# Stepping through mutations in a minibinder for a halocyanin-like protein

The starting design is an 89-residue helical minibinder that meets its target mostly through loops. The target is a halocyanin-like protein from Salinibacter ruber, and the sequence may cover just one domain.

Target sequence: MHRSMHAMMHGEASRQTGGTTDDGGSDDVDLEAQTEQWLGRTAGFETIDDRTGESEVVVEVGGGSGLTYAPAAVRVDPGTTIRWVWTGRGGLHDVAFVSAEISTSLHGEQGAEYTYTFAEPGEYRYECTPHAPVGMRGVVIVEENGR

Starting binder: MRKFKRFKSFEELLEYYYKNNLTAYYLIVLSWYYAYSKKEGKSPEEILKELEEIKKNPELFEKVAEKLLDLFDENHDDYEEFYKYYAGQ

Computed backbone of the complex, before any changes:
């Protein structure tokens, strides 16, 4: 019988670090292909949703059948605020970034919210920790100014 | 890994995350307890209070994890159906 749950319950936490930028700016076509591969099993992904020019973008947590982020992939300018809004569908969800040290608590109630303002260009991949096994993933792509 | 990993049992799923991502293991147990308890008819408010106690008490967390494993091993062996419940909520 497993006993190492004690380490988790006593605050042993996975620490994730990653770059928020890369120097592959000459490979924008590869960015879309990489995004598709990250989201390829996420229901509802068709293309990156271009929201550049907007100051705030809403992303539903538990969209569609309840196990998606909607939109799953969004492109924004530096300084844009993303507001994640829980729909109350699909059980408990979080927003856990794999390349940055940003993670929410679990929520299941309709109308729960989390906001973050992205200052730096980069690709910020995230997933729902409990639903990663079923492909609940998203990405925020922050463009360089003047693109 | 690009492809969705599909586990053949809840035990396999928990063992994988226990070995590879303890934070995910913890959150999966809490989230599956929530989903199971809601299916059993408990209110979200009642379940969230229980989750706060489970978070604070390692022995209780261990009991919850073991109960979920037993449920899928003995009488609700098709965690595929439980996966579907997650997707259908």
């Amino acid at each position: 019988m497993h006993r190492s749950m004690h380490a988790m319950m006593h605050g042993e936490a996975s620490r994730q670090t990653g770059g928020t930028t890369d120097d592959g700016g000459s490979d924008d076509v590869d960015l879309e292909a990489q995004t598709e591969q990250w989201l390829g099993r996420t229901a509802g992904f068709e293309t990156i949703d271009d929201r550049t020019g907007e100051s705030e973008v809403v992303v539903e947590v538990g969209g569609g059948s309840g196990l998606t982020y909607a939109p799953a992939a969004v492109r924004v300018d530096p300084g844009t605020t993303i507001r994640w809004v829980w729909t109350g569908r699909g059980g408990l969800h979080d927003v856990a970034f794999v390349s940055a040290e940003i993670s929410t608590s679990l929520h299941g109630e309709q109308g729960a919210e989390y906001t973050y303002t992205f200052a730096e260009p980069g690709e910020y991949r995230y997933e729902c920790t409990p639903h990663a096994p079923v492909g609940m993933r998203g990405v925020v792509i922050v463009e360089e100014n003047g693109r | 890994m690009r492809k969705f990993k599909r586990f053949k049992s809840f035990e396999e799923l928990l063992e994988y995350y226990y070995k590879n991502n303890l934070t995910a293991y913890y959150l999966i147990v809490l989230s599956w307890y929530y989903a199971y308890s809601k299916k059993e008819g408990k209110s979200p408010e009642e379940i969230l209070k229980e989750l706060e106690e489970i978070k604070k008490n390692p022995e209780l967390f261990e009991k919850v994890a073991e109960k979920l494993l037993d449920l899928f091993d003995e009488n609700h062996d098709d965690y595929e159906e439980f996966y579907k419940y997650y997707a259908g909520q």

Binder helix 2 lies across target Gly91, Leu92, Leu106, Thr129 and Pro130, while helix 5 meets target Leu67, His131 and Val134. The binder's Phe4, Leu13 and Tyr17 gather around target Pro133, and several other aromatics reach the target's N-terminal stretch.

Every structure and binding outcome here is computed, not measured. Each step mutates the best binder so far, the incumbent, and is compared with it.

## Step 1: Y18N

Binder Tyr18, in helix 1, rests against target His2. The Y18N variant is predicted to perform worse than the incumbent, so we keep the starting design.

No reliable pose emerges, leaving no new contacts to inspect. Asparagine may offer too little surface to replace the ring, either against the target or within the binder.

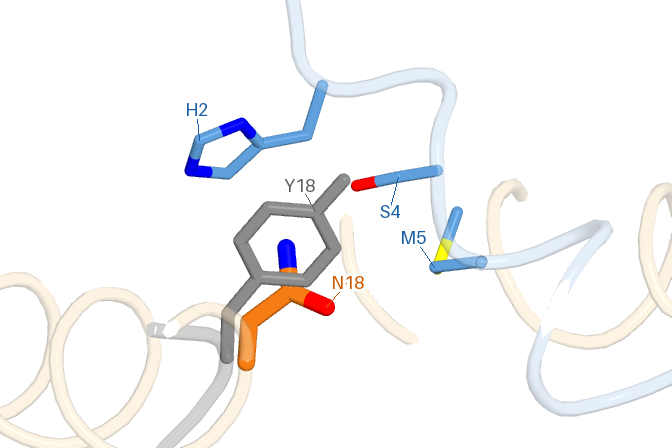
Y18N laid onto the earlier pose near target His2, Ser4 and Met5, with the old side chain gray, the new one orange and target residues blue. Dashes in these pictures mark polar contacts in a single prediction; a bond that most other predictions lack is treated as absent in the text.

## Step 2: Y17R and E62R

Binder Tyr17, in helix 1, packs against target Pro133, while Glu62 in helix 4 makes no stable contact. The model estimates that the pair diminishes binding.

Again the placement is uncertain. Aromatic rings stack well on proline, and a flexible, charged arginine may be a poor substitute, though the charge reversal at 62 could also contribute.

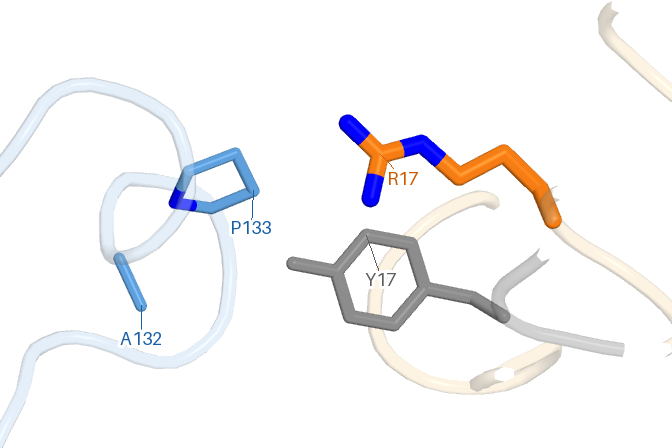
Y17R beside target Ala132 and Pro133.

## Step 3: Y26I, I54L and F61V

Binder Tyr26 in helix 2 touches target Met8, and Phe61 in helix 4 touches target Met5. Ile54 in helix 3 has no regular partner on the target. This variant shows poorer predicted binding.

It has no trustworthy pose. Trading aromatics for smaller, beta-branched residues could cost both packing and helix stability, but the mutations cannot be judged separately.

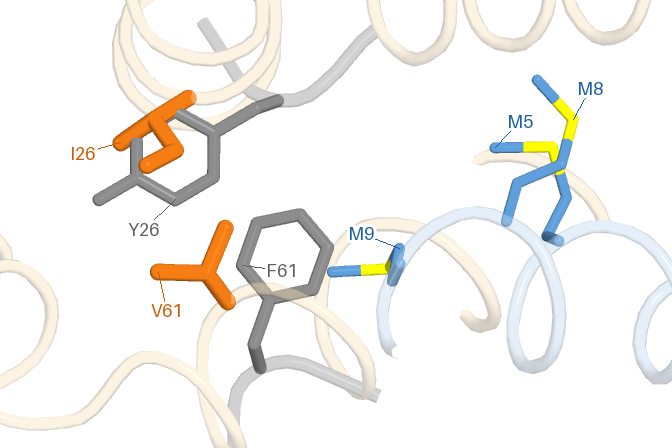
Y26I and F61V with target Met5, Met8 and Met9.

## Step 4: Y17K and A65H

These mutations replace binder Tyr17, the ring on target Pro133, and Ala65, a helix 4 residue with no lasting contact. Against the target, the variant is expected to do worse than the incumbent.

The model cannot place it with confidence. Both positively charged replacements at 17 have now lost, which suggests the ring is useful, although each came with a second mutation.

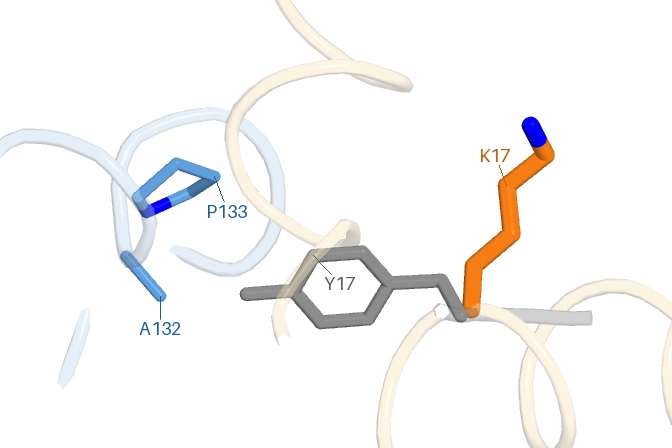
Y17K laid onto the earlier pose, next to target Ala132 and Pro133.

## Step 5: F4L and D70K

Binder Phe4, in the N-terminal loop, lies against target Arg41, Pro133, Val134 and Gly135. Asp70 in helix 4 has no consistent contact. The model estimates that these mutations boost binding, and both enter the incumbent.

The binder shifts. Leu4 keeps target Arg41, Pro133 and Gly135, gives up Val134 and reaches Arg137. Binder Trp32 and Glu80 now cover target Val134, and the backbone of binder Arg2 hydrogen-bonds to target Arg137. The smaller leucine may let the binder settle better. Lys70 finds no partner, but an indirect effect remains possible.

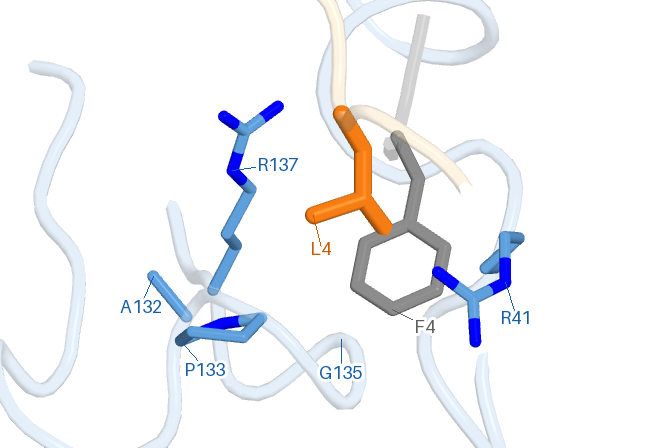
F4L, with the old binder laid onto the new pose, among target Arg41, Pro133, Gly135 and Arg137.

## Step 6: L4E, L27T and A87Y

Binder Leu4 holds the contacts just described, and Leu27 in helix 2 covers target Leu106, Thr129 and Pro130. Ala87 in helix 5 sits against target Leu67 and Gly90, with a backbone-to-backbone hydrogen bond to the latter. The variant shows far poorer predicted binding.

No dependable pose is found. Each mutation is a plausible culprit: glutamate puts charge at a packing site, threonine is a weak helix former, and tyrosine needs much more room than alanine.

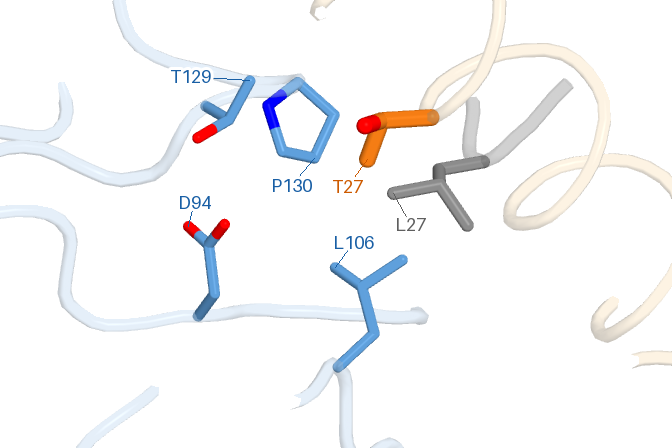
L27T near target Asp94, Leu106, Thr129 and Pro130.

## Step 7: T23K, L27A and G88L

Binder Leu27 still covers target Leu106, Thr129 and Pro130. Neither Thr23 in helix 2 nor Gly88 in helix 5 holds a contact. The variant is predicted to perform far better than the incumbent, and all three mutations carry forward.

In the shifted pose, Lys23 hydrogen-bonds to target Ser103, and Leu88 lies along target Ser65, Gly66 and Leu67. Ala27 keeps target Thr129 and Pro130 but leaves Leu106. The gain comes despite lost salt bridges, from binder Arg2 to target Glu127 and from binder Glu80 to target Arg41. Alanine may let helix 2 sit closer while the longer side chains extend the interface, but the credit cannot be divided.

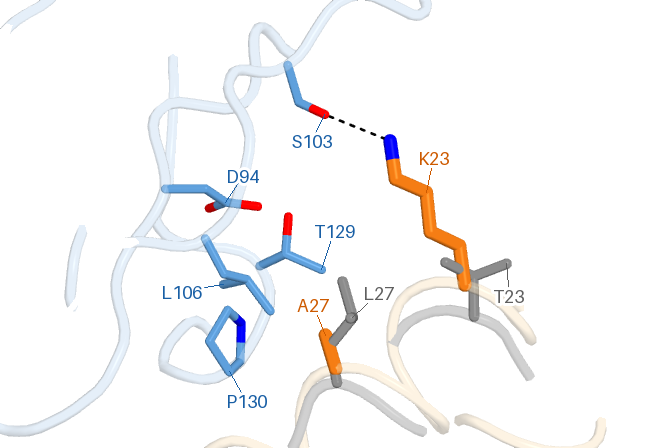
L27A and T23K with target Ser103, Leu106, Thr129 and Pro130.

## Step 8: E80D, Y83V and L88M

All three sites are in binder helix 5. Glu80 touches target Val134, and Leu88 covers target Ser65 through Leu67. Tyr83 packs against target Leu67 and His131 and hydrogen-bonds to that histidine. The model estimates a large drop in binding.

The pose moves: Asp80 loses contact, Val83 meets only target Val134, and Met88 just grazes target Ser65. Binder Ile28 also leaves target Pro133, and binder Trp32 loses target Val134 and its hydrogen bond to the Pro130 backbone. Weakening helix 5's hold probably unseats helix 2 as well.

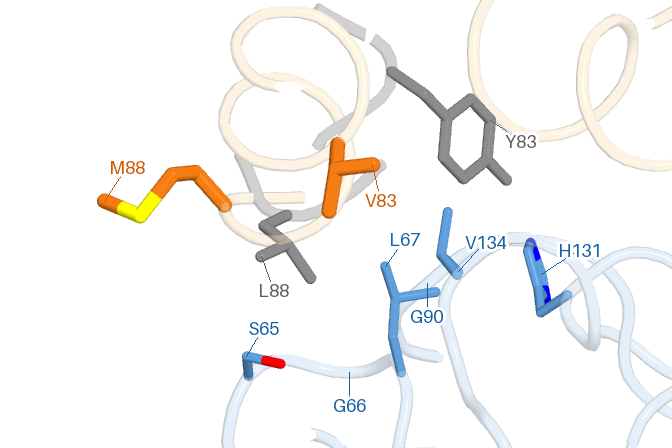
Y83V and L88M near target Ser65, Leu67, His131 and Val134.

## Step 9: R2L, L48Y and Y83W

Binder Arg2 brushes target Gln37 and Arg137, and Leu48 in helix 3 brushes target Leu92. Tyr83 has its contacts with target Leu67 and His131. This variant shows much poorer predicted binding.

Tyr48 looks productive, packing on target Leu92 and Glu109 and hydrogen-bonding to Glu109 and the Gly108 backbone. However, Leu2 holds nothing, and Trp83 touches target His131 and Val134 without the hydrogen bond. As the pose shifts, binder Leu13 and Ile28 come off target Pro133, and binder Leu4 leaves target Gly135. The new contacts at the edge apparently cannot pay for those losses.

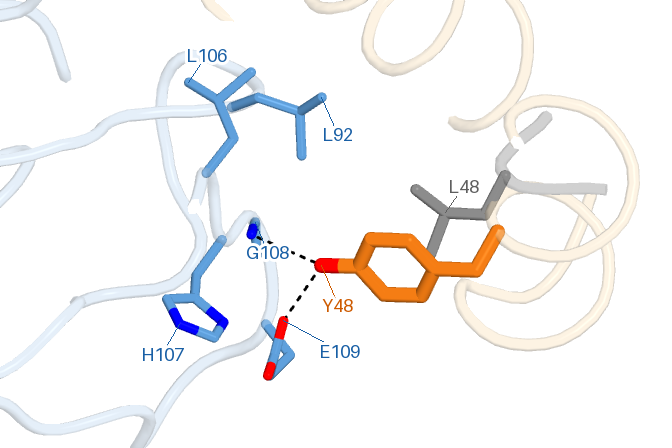
L48Y with target Leu92, Gly108 and Glu109.

## Step 10: A87S

Binder Ala87 nestles against target Leu67 and Gly90. With A87S alone, the variant is predicted to perform far worse than the incumbent.

Ser87 makes no stable contact, and the binder moves. Its Ile28 and Trp32 lose the same contacts as in step 8, while its Tyr18 picks up target Met9. Serine adds only a hydroxyl, so the likely explanation is a snug, nonpolar site that gives that group no partner. Serine's lower helix propensity may add to the cost.

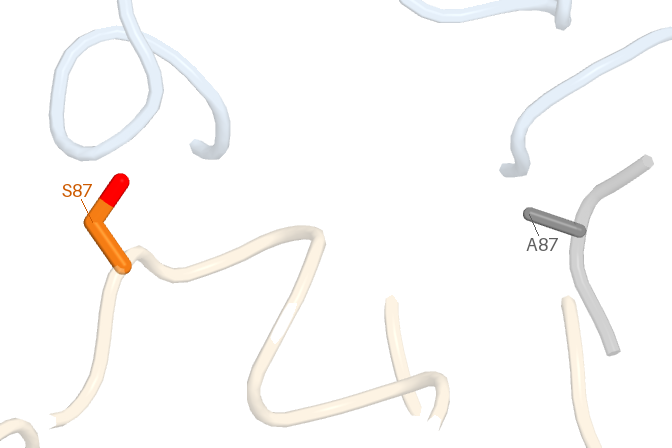
A87S with the old binder laid onto the new pose, where no target residue is near enough to draw.

## Step 11: M1D and Y34M

Binder Met1 rests on target Trp38, and Tyr34 in helix 2 lies over target Gly91 and Leu92. The model estimates that the pair sharply diminishes binding.

Asp1 only skims target Gln37, while Met34 keeps the tyrosine's partners and adds target Gly108. The shifted binder regains target Met5 and Met8, but its Ala87 loses target Gly90. A flat ring may suit this glycine-rich surface better than a flexible chain, though the contacts do not clearly explain so large a drop.

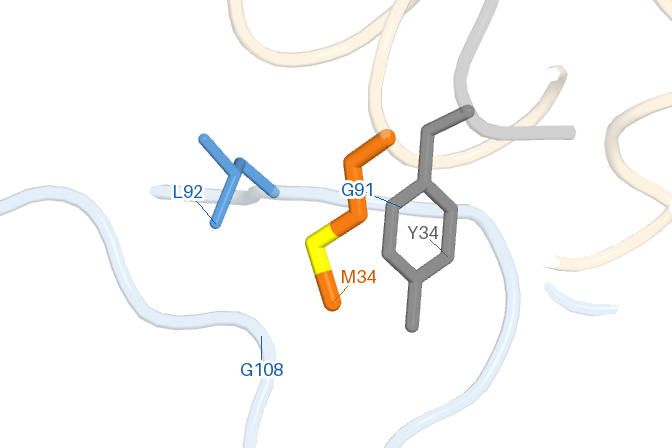
Y34M against target Gly91, Leu92 and Gly108.

## Step 12: L13F, L48F and A87L

Binder Leu13 in helix 1 touches target Pro133, Leu48 grazes target Leu92, and Ala87 meets target Leu67 and Gly90. The variant shows far weaker modelled binding.

Phe13 stays on target Pro133 and Phe48 packs against target Leu92, but Leu87 loses contact. The pose changes, binder Ile28 and Trp32 slip as before, and binder Arg2 comes close to the like-charged target Arg137. Leucine is nonpolar, so if position 87 is responsible, size probably matters there too.

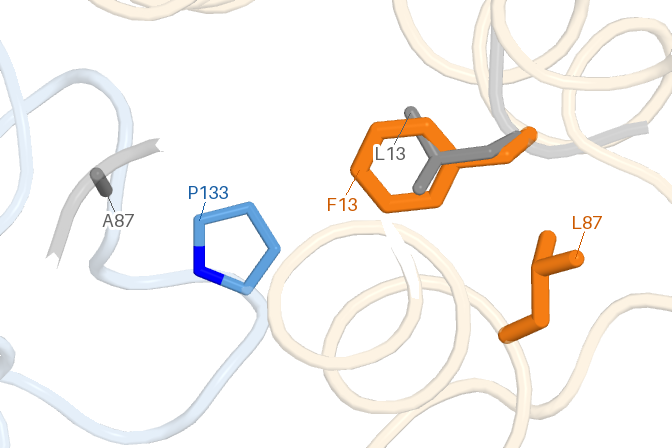
A87L and L13F, with the old binder laid onto the new pose and target Pro133 drawn.

## Step 13: K3Y, I28T and Y34F

Binder Lys3 lightly touches target Gln37 and Arg137. In helix 2, Ile28 spans target Pro130 and Pro133, and Tyr34 covers target Gly91 and Leu92. The variant is expected to perform far worse than the incumbent.

Tyr3 merely brushes target Trp38 and Arg137, and Phe34 keeps the old packing and adds target Gly108. Thr28 scarcely reaches target Pro130, and binder Leu4 and Trp32 lose contacts as the pose shifts. I28T is the leading suspect, since threonine is smaller and more polar than a site between prolines would favor, but it is not isolated.

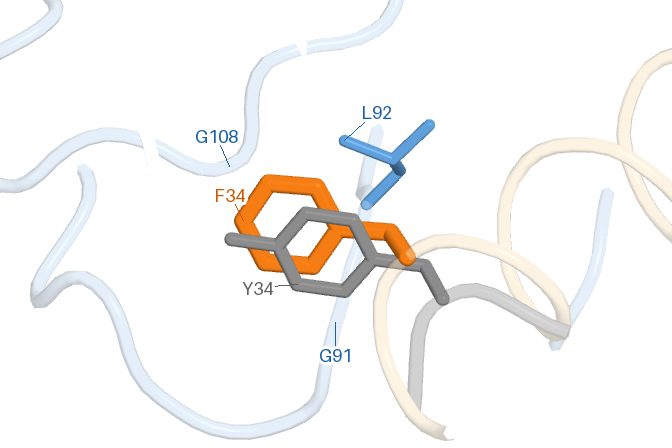
Y34F over target Gly91, Leu92 and Gly108.

## Step 14: S31N

Binder Ser31, in helix 2, packs against target Leu92 and Pro130 and hydrogen-bonds to the Leu92 backbone. The model estimates that S31N improves binding, and it joins the incumbent.

Asn31 keeps those interactions and adds a hydrogen bond to target His131. Its amide can both donate and accept, and seems the right length to bridge the two loops. Binder Leu4 gains target Val134, binder Tyr17 gains target Ala132, and binder Tyr34 gains target Gly108. Binder Trp32 loses its contacts with target Pro130 and Val134, so those appear dispensable.

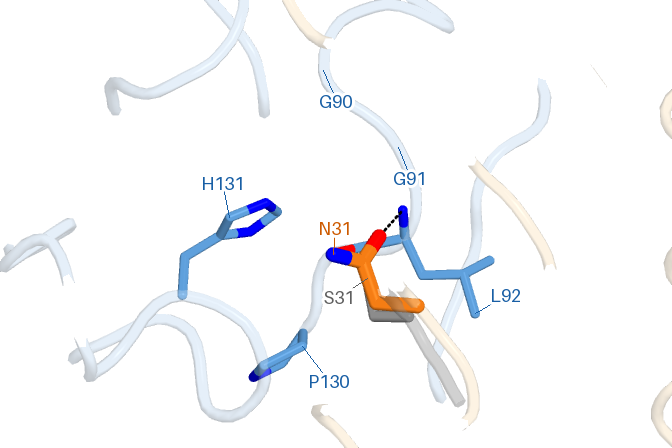
S31N among target Gly91, Leu92, Pro130 and His131.

## Step 15: M1E, N31Q and Y79R

Binder Met1 now has no stable contact, Asn31 bridges target Leu92 and His131, and Tyr79 in helix 5 rests on target Pro133. The variant shows poorer predicted binding.

Gln31 keeps the bond to the target Leu92 backbone but only packs against His131. Neither Glu1 nor Arg79 engages the target. The pose shifts, and binder Tyr83 leaves target His131 and Val134, though binder Tyr86 picks up target Pro133 and Val134. Glutamine may be too long for the bridge, and losing another ring from the proline could matter as much.

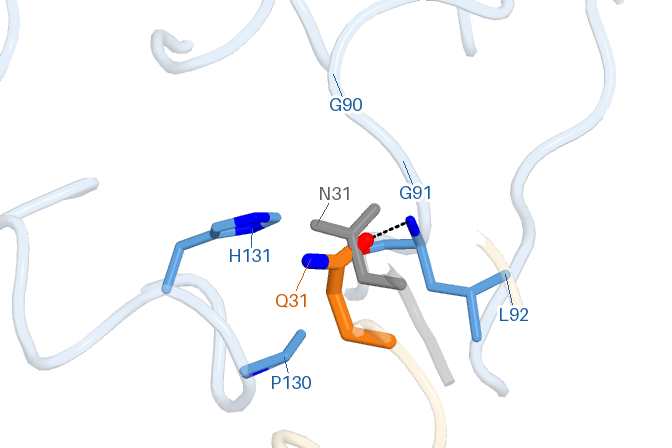
N31Q beside target Leu92, Pro130 and His131.

## Step 16: R6K, A27L and A87F

Binder Arg6, in the N-terminal loop, sits near the like-charged target Arg41. Ala27 touches target Thr129 and Pro130, and Ala87 touches target Leu67. The variant is predicted to do far worse than the incumbent.

Lys6 makes no contact, Leu27 regains target Leu106, and Phe87 trades target Leu67 for Gly91 and His131. The binder moves, with its Leu4, Tyr17 and Tyr34 losing target Arg41, Ala132 and Gly108, respectively. Extra bulk at two close-fitting positions probably pushes it out of place.

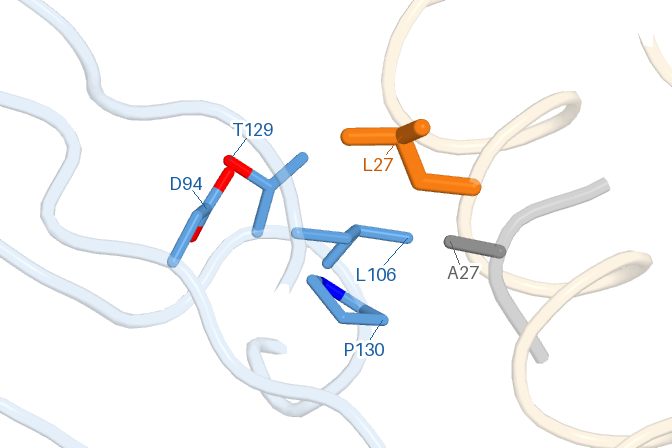
A27L with target Leu106, Thr129 and Pro130.

## The resulting design

The best design is the incumbent from step 14, carrying F4L, T23K, L27A, S31N, D70K and G88L. It has a confidently modelled interface and is predicted to bind far better than the start.

Final binder: MRKLKRFKSFEELLEYYYKNNLKAYYAIVLNWYYAYSKKEGKSPEEILKELEEIKKNPELFEKVAEKLLKLFDENHDDYEEFYKYYALQ

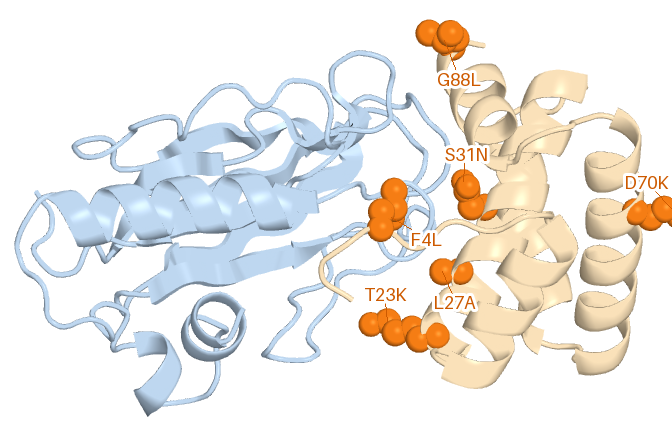
The final complex, with the target pale blue, the binder pale orange and side chains that differ from the start as orange spheres.

## What this target wants

The predictions favor nonpolar cover over the target loop from Thr129 to Gly135. Binder Leu13, Tyr17, Ile28 and Tyr79 surround target Pro133, binder Tyr83 covers target His131 and Val134, and binder Leu4 meets target Arg41, Val134 and Gly135. Variants with charged or small polar replacements in this group lose, although always alongside other mutations.

They also favor polar groups with the right reach. Asparagine at binder position 31, bridging the target Leu92 backbone and His131, is the only improvement isolated to one mutation. Around it, binder Lys23 hydrogen-bonds to target Ser103, binder Tyr34 and Lys38 bond to the target backbone at Gly108 and Gly88, and binder Glu80 again forms a salt bridge with target Arg41.

Where the surfaces come close, small side chains are favored: alanine at binder position 87, where even serine is costly, and probably at 27. The case for binder Lys70 and Leu88 is weaker, as neither is tested alone or holds a steady contact in the final model. Avoid bulk or polarity at 87, and avoid gaining contacts at the edge at the expense of the packing around target Pro130 and Pro133.